Mutating a minibinder against a flavin reductase-like protein

The target was a flavin reductase-like domain-containing protein from Alphaproteobacteria.

Target sequence: MSLFEREFRDCLGRFATGVALITVMDEGAARAMTINSFASVSLDPPLILWSLAKDSHRYDRFLNAQNFAVNILAADQADLSAACARNDDLHANGGQWTLADNGAPLLKDAIARFECRRHAVMPGGDHEIILGEVLNVDRPRDAEALVFVRSGYKQI

Starting binder: SEFAVPLDDAEIEAMTRYMIEERIDPGMEEGSRLIRKYARKRYPKGNEADAQEFVDLVYERVEEAARQ

Modelled complex:
């Protein structure tokens, strides 16, 4: 890894983020991907974004899904977060879910959920930037958010 | 138990050390993706289950090191 790449990642790590699962239905199975690239974009229309790495082994599955959900994770869901970073089988990873009206899986115990449909896909270098139009939101659990900072170091 | 490809402990340890030295979290998508990319290059004839096992083993070793 180059000196610039290390410094760039170190600087990015100084910016604390929440952690979310992107969830889609694919061939009858709920699939998940752990992300920390979630951001708000617009209130009218209600838009959010996240980014999908082009060299992800899950790229086609998540890029081609027209309907997806964003599930904000609680502090006690770190194990689920780590599992969904490594493997896309939500059920095998211990995630309980139900279907949204748009057919995307909703994580039952998330602290916030965004039911989305794909609004646009834009280039972002080695990632695709995915804009989602938010069709519905809820907050099924009131708990502290899972925070990612300095490669998982949580002393802020 | 039988595996399709025997995983090389030296490669797992090398990737574990790299993750720790570069402070890359294998419990996040970027970190998991880098481990998988390394596994696919090192074991080009391995299947997806082999790559997944390599990812999980590196994750476990990095987490063990963090607890010490």
């Amino acid at each position: 890894m180059s000196l610039f790449e290390r410094e760039f990642r170190d600087c990015l790590g100084r910016f604390a983020t929440g952690v979310a699962l992107i969830t889609v239905m694919d061939e009858g199975a709920a699939r998940a991907m752990t992300i920390n690239s979630f951001a708000s974009v617009s209130l009218d229309p209600p838009l959010i974004l996240w980014s999908l790495a082009k060299d992800s082994h899950r790229y086609d599955r998540f890029l081609n899904a027209q309907n997806f959900a964003v599930n904000i994770l609680a502090a006690d869901q770190a194990d689920l977060s780590a599992a969904c970073a490594r493997n896309d089988d939500l059920h095998a990873n211990g995630g309980q879910w139900t279907l949204a009206d748009n057919g995307a899986p909703l994580l039952k115990d998330a602290i916030a959920r965004f039911e989305c449909r794909r609004h646009a896909v834009m280039p972002g270098g080695d990632h695709e930037i995915i804009l989602g139009e938010v069709l519905n939101v809820d907050r099924p659990r009131d708990a502290e958010a899972l925070v990612f900072v300095r490669s998982g170091y949580k002393q802020i | 138990s039988e595996f399709a490809v025997p995983l090389d402990d030296a490669e797992i340890e090398a990737m574990t050390r790299y993750m720790i030295e570069e402070r890359i979290d294998p419990g996040m998508e970027e970190g998991s993706r880098l481990i998988r990319k390394y596994a696919r290059k090192r074991y080009p004839k391995g299947n997806e289950a082999d790559a997944q096992e390599f990812v999980d083993l590196v994750y476990e070793r990095v987490e063990e090191a963090a607890r010490q």

Every structure and outcome here reflects how a prediction model saw the interface, and none was measured in a laboratory.

With R23T/G27H engineered into the binder, the target was predicted to find it a far looser partner. Both positions lay in a binder loop, where R23 had grazed target R9 and S151, and G27 had brushed target S81, A82 and A85. The mutant could not be placed with confidence. A histidine may have been too bulky for the glycine's position, but the two mutations could not be judged separately.

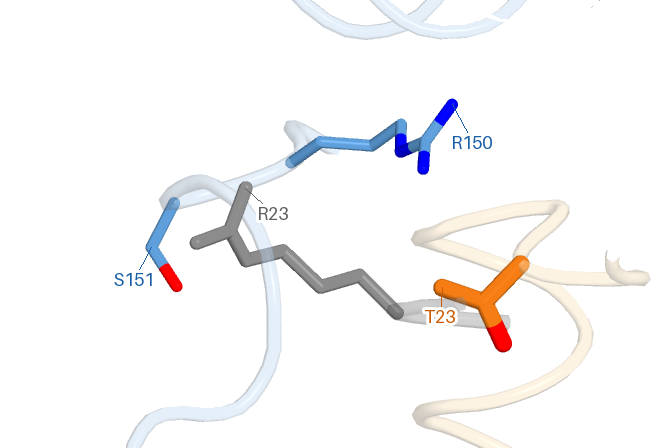
R23T is shown with target R150 and S151, with the old side chain in gray, the new one in orange and the target's residues in blue. The close-ups each come from a single predicted structure, whose polar contacts are dashed; the discussion ignores those that don't recur across predictions.

With E29D/V55T, the binder likely ranked far below the running best, still the starting design. E29, in its second helix, had rested against target M33, and V55, in its third, against target R86. No reliable binding mode remained. Aspartate shortens the reach of a glutamate and threonine puts a hydroxyl where valine has a methyl, so either could have spoiled a close fit.

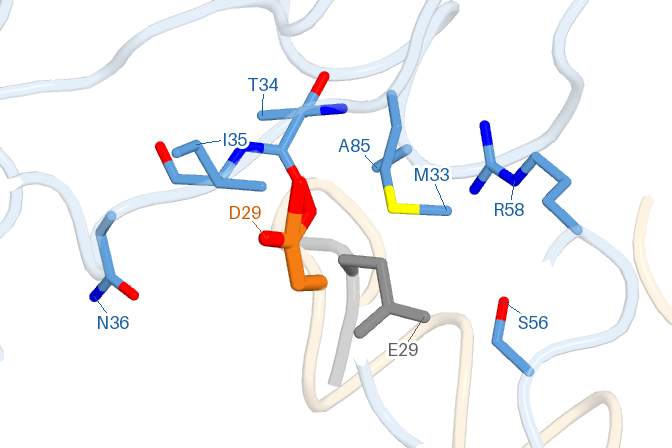
E29D is shown with target M33, T34, I35, N36, S56, R58 and A85.

Under G27S, the predicted affinity moved downward. The glycine had made only glancing contact with the target helix carrying S81, A82 and A85, yet the serine mutant's position was uncertain. Together with the earlier histidine, this suggested either little room for a side chain or a loop conformation that favored glycine.

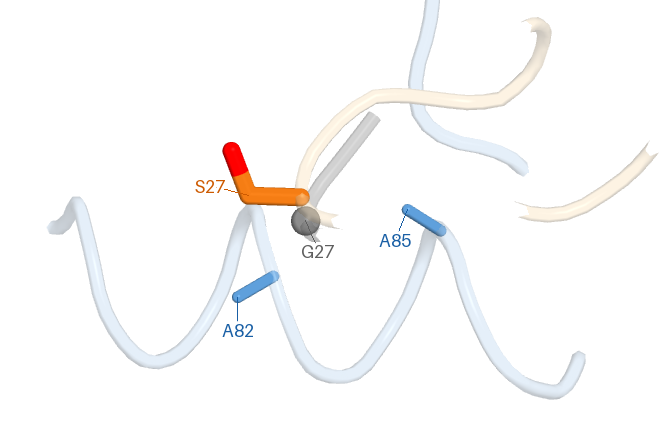
G27S is shown with target A82 and A85.

Once R33G was introduced, the target was expected to hold the binder much more loosely. From the second helix, R33 had lain across target A53, D55 and S56 and formed a salt bridge with that aspartate. The mutant had no dependable placement. Glycine removes both the charge and the long packing surface, and it also tends to destabilize helices, so all of these may have contributed.

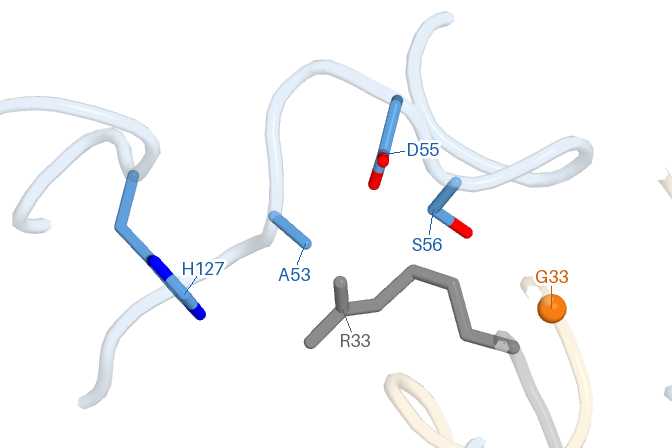
R33G is shown with target A53, D55, S56 and H127.

With R40S/Y59K, the binder was predicted to fall well below the running best. R40, in the second helix, had only skimmed target D55 and H57, whereas Y59, in the third, had leaned on target A82 and R86. Where the mutant sat was unclear. Trading an aromatic ring for a positive charge beside an arginine was a plausible cause, although the loss of binder R40 could also have mattered.

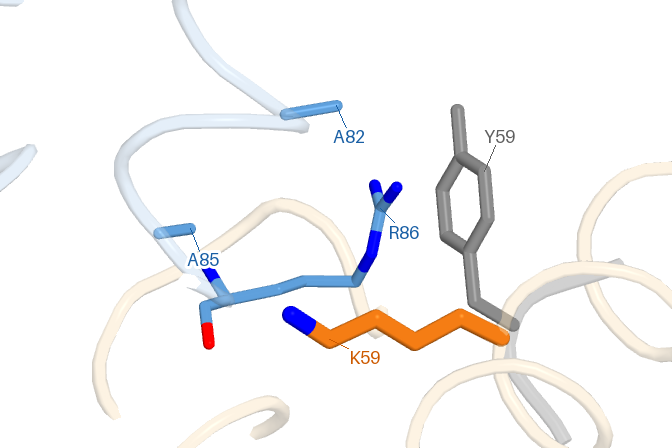
Y59K is shown with target A82, A85 and R86, with the mutant laid onto the earlier design's pose.

Under D56N, the computed affinity dropped. Binder D56, in the third helix, had formed a salt bridge with target R86, and the mutant no longer settled into a convincing complex. Asparagine keeps nearly the same size and can still form hydrogen bonds, so the result pointed to the negative charge as the useful feature.

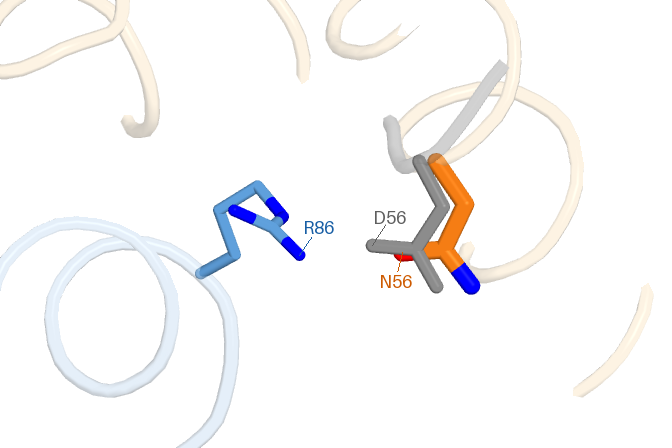
D56N is shown with target R86, with the mutant superimposed on the earlier design's pose.

Given R33L/Y59L, the binder was predicted to be a much looser partner for the target. Leucine could not reproduce the salt bridge from binder R33 to target D55, nor the broad ring that binder Y59 had laid against target A82 and R86. No trustworthy arrangement emerged. Because leucine suits helices, the result hinted that helix propensity and hydrophobicity were not enough for at least one of these positions.

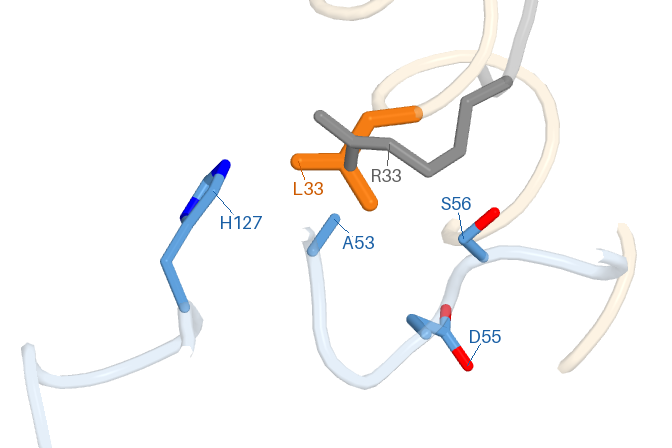
R33L is shown with target A53, D55, S56 and H127.

With G27F/M28V, predicted binding fell far short of the running best. In the binder's loop, G27 had lain close to target S81, A82 and A85, while M28 had nestled against target N36 and F148. The mutant's placement was unresolved. A large ring at 27 fitted the pattern of glycine being hard to replace, but the short, branched valine may also have failed to reach the methionine's partners.

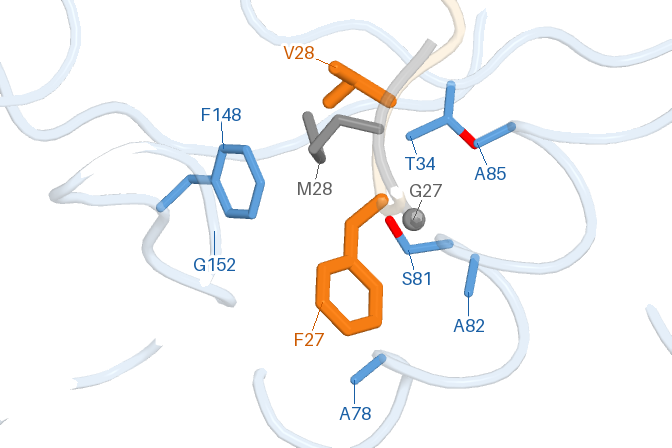
M28V and G27F are shown with target T34, A78, S81, A82, A85, F148 and G152.

Under E22N/Q52I, the modelled affinity declined steeply. E22, in the binder's first helix, had lain against target R6 and paired with its charge, and Q52, in the third, had hydrogen-bonded to the backbone of target R86. The mutant gave no credible complex. Asparagine cannot form that salt bridge and an isoleucine side chain cannot form that hydrogen bond, so either loss could have been responsible.

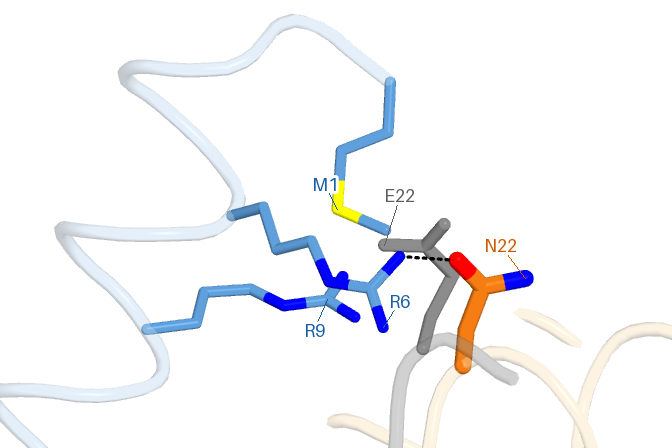
E22N is shown with target M1, R6 and R9.

When E22D/M28Q was built in, the target was expected to find the binder a looser partner. Aspartate kept the charge that binder E22 had offered target R6, but on a shorter arm. Glutamine kept roughly the length of binder M28, but brought a polar amide to target N36 and F148. The binding mode became uncertain, suggesting that reach at 22, nonpolar character at 28, or both had been useful.

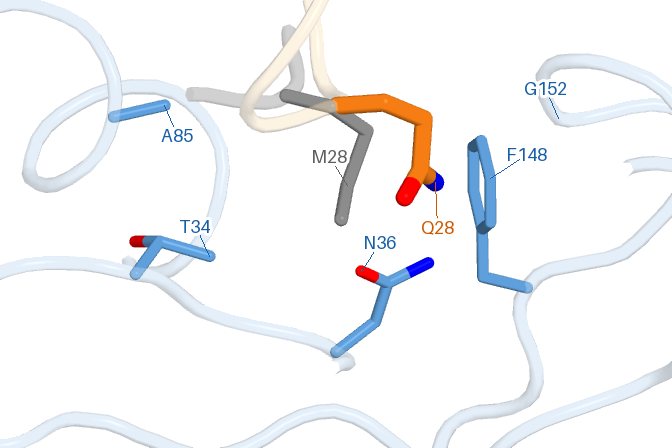
M28Q is shown with target T34, N36, A85, F148 and G152, with the mutant overlaid on the earlier design's pose.

With K37E/Y59I, the binder was predicted to rank far beneath the running best. K37, in the second helix, had formed a salt bridge with target D55, which a glutamate would be expected to repel. Isoleucine meanwhile removed the ring that had rested on target A82 and R86. The mutant could not be located reliably on the target. Each replacement of binder Y59 had now fared badly, but always with a second mutation, so its own share remained unknown.

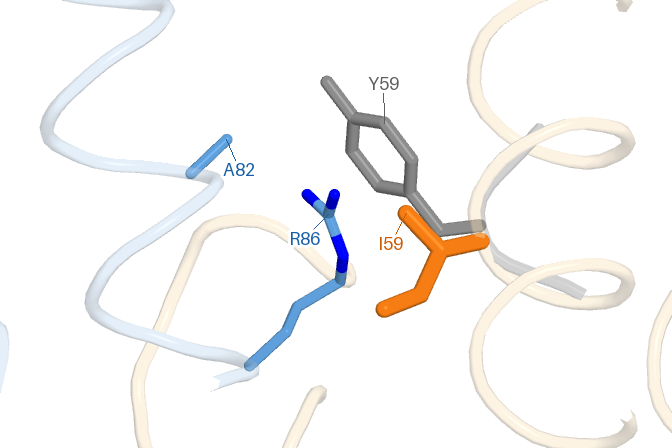
Y59I is shown with target A82 and R86, with the mutant placed in the earlier design's pose.

Under M28D, the predicted affinity fell sharply. The methionine's contacts with target N36 and F148 gave way to a complex with no well-defined arrangement. Here position 28 was tested alone, and a short, charged side chain beside a phenylalanine ring was evidently a poor substitute. With the valine and glutamine mutants, this suggested a need for both length and hydrophobicity.

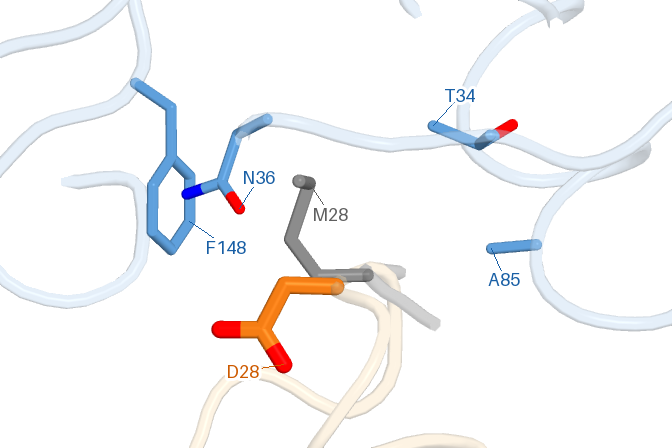
M28D is shown with target T34, N36, A85 and F148, with the mutant laid onto the earlier design's pose.

With F3L/S32A engineered in, the target was predicted to find the binder a tighter partner, and this mutant became the running best. Binder position 3, in the N-terminal loop, had no persistent target contact before or after. In the second helix, A32 gave up the serine's hydrogen bond to the backbone of target A85 but still sat against target R86. Elsewhere, binder E22 gained contact with target M1. Alanine may have steadied the helix while staying small enough to fit, though a contribution from L3 could not be excluded.

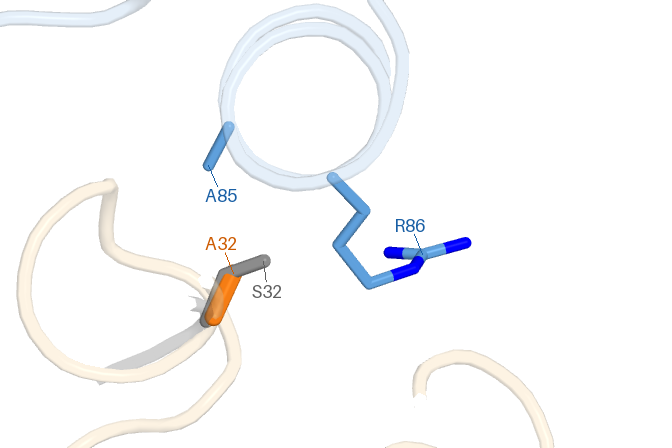
S32A is shown with target A85 and R86.

With R23Y/K37H added, the binder likely ranked far below the new running best. In that design, binder R23 had formed a salt bridge with target D10, and binder K37 another with target D55. The mutant lacked a convincing position on the target. Tyrosine is uncharged and histidine mostly so at neutral pH, so the loss of either charge pair, or both, could have explained the decline.

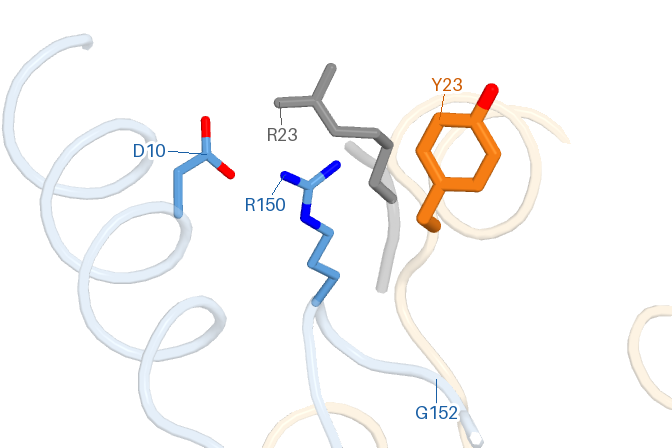
R23Y is shown with target D10, R150 and G152.

Under R36D/K45N, the computed affinity moved upward, and both mutations were carried forward. R36, in the second helix, had pressed against and hydrogen-bonded to target H57, and had also bonded to the backbone of target R86. D36 kept only a hydrogen bond to the histidine. However, binder R40 now lay against target H57 and hydrogen-bonded to it, and binder A32 gained contact with target A85. The shorter, acidic residue may have let its neighbors settle closer. Loop position 45 made no lasting target contact in either form, but its effect was not separated out.

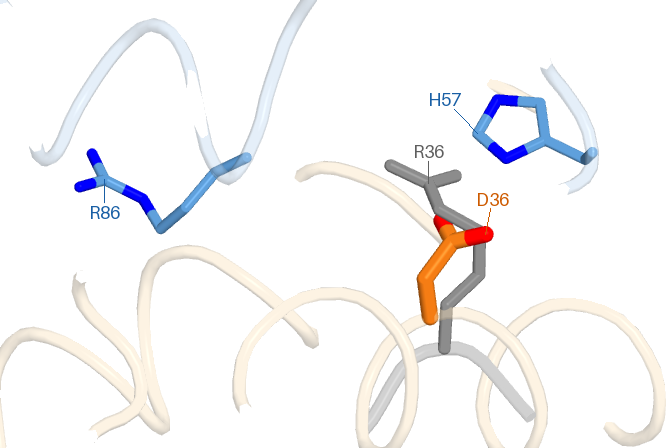
R36D is shown with target H57 and R86.

With Y18A in place, the target was expected to bind more loosely than it did the running best. Y18, in the binder's first helix, had just brushed target M1, and alanine made no sustained contact. So marginal an interaction hardly explained the loss, and the ring may instead have helped support the binder's own fold.

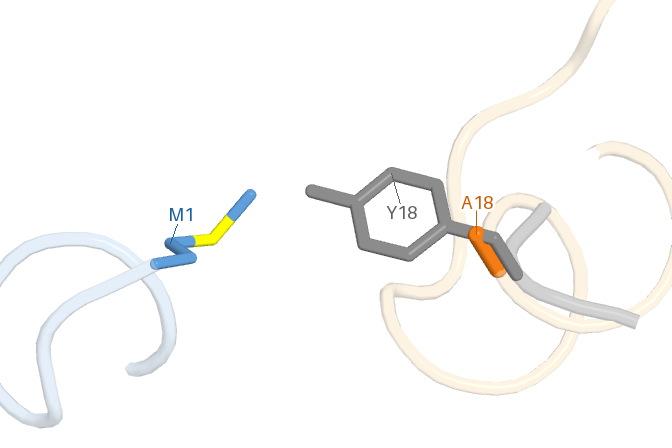
Y18A is shown with target M1.

With R42T, the binder was predicted to rank above the running best, and the mutation was kept. Neither arginine nor threonine at this position in the second helix made regular contact with the target, so the contacts did not explain the gain.

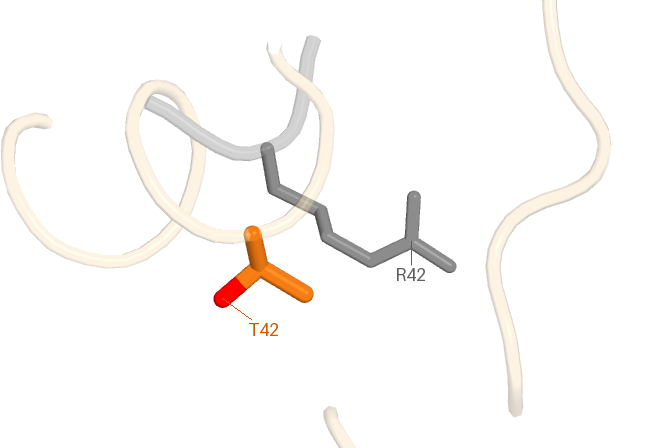
R42T is shown with no target residue near enough to be drawn.

The best design overall carried F3L/S32A/R36D/R42T/K45N. It was predicted to bind far better than the starting design, with a confidently modelled interface.

Final binder: SELAVPLDDAEIEAMTRYMIEERIDPGMEEGARLIDKYARKTYPNGNEADAQEFVDLVYERVEEAARQ

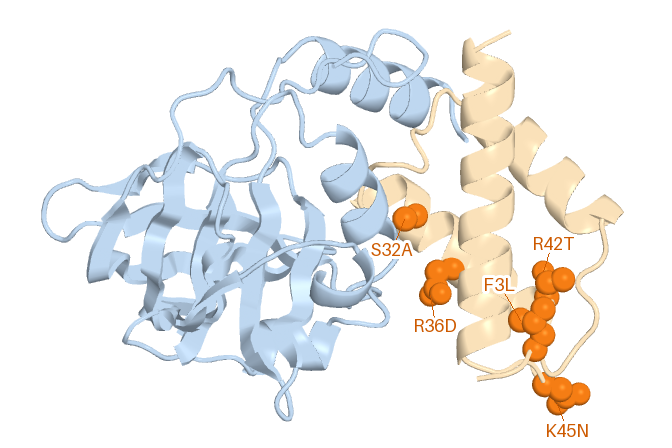
The whole final complex is shown with the target in pale blue, the binder in pale orange and the side chains that differ from the start as orange spheres.

Overall, the predictions favored a binder that surrounded target R86, with an acid at binder position 56, a small residue such as alanine at 32, a hydrogen bond from Q52, and packing from V55 and Y59. They favored positive charge opposite target D55, supplied by binder R33 and K37. In the loop, they preferred glycine at 27 and a long, nonpolar methionine at 28 against target N36 and F148. Further salt bridges joined binder E22 to target R6, binder R23 to target D10, and binder E30 to target R9 and R150. Target H57 was finally met by binder R40 and E48, with D36 no longer a steady contact, so a long arginine at 36 appeared dispensable.

The clearest things to avoid, each predicted to weaken binding on its own, were serine at binder position 27, aspartate at 28, glycine at 33, loss of the charge at 56 and removal of the ring at 18. The predictions also leaned toward keeping binder E22, R23, E29, K37, R40, Q52, V55 and Y59, although these had only been changed in pairs.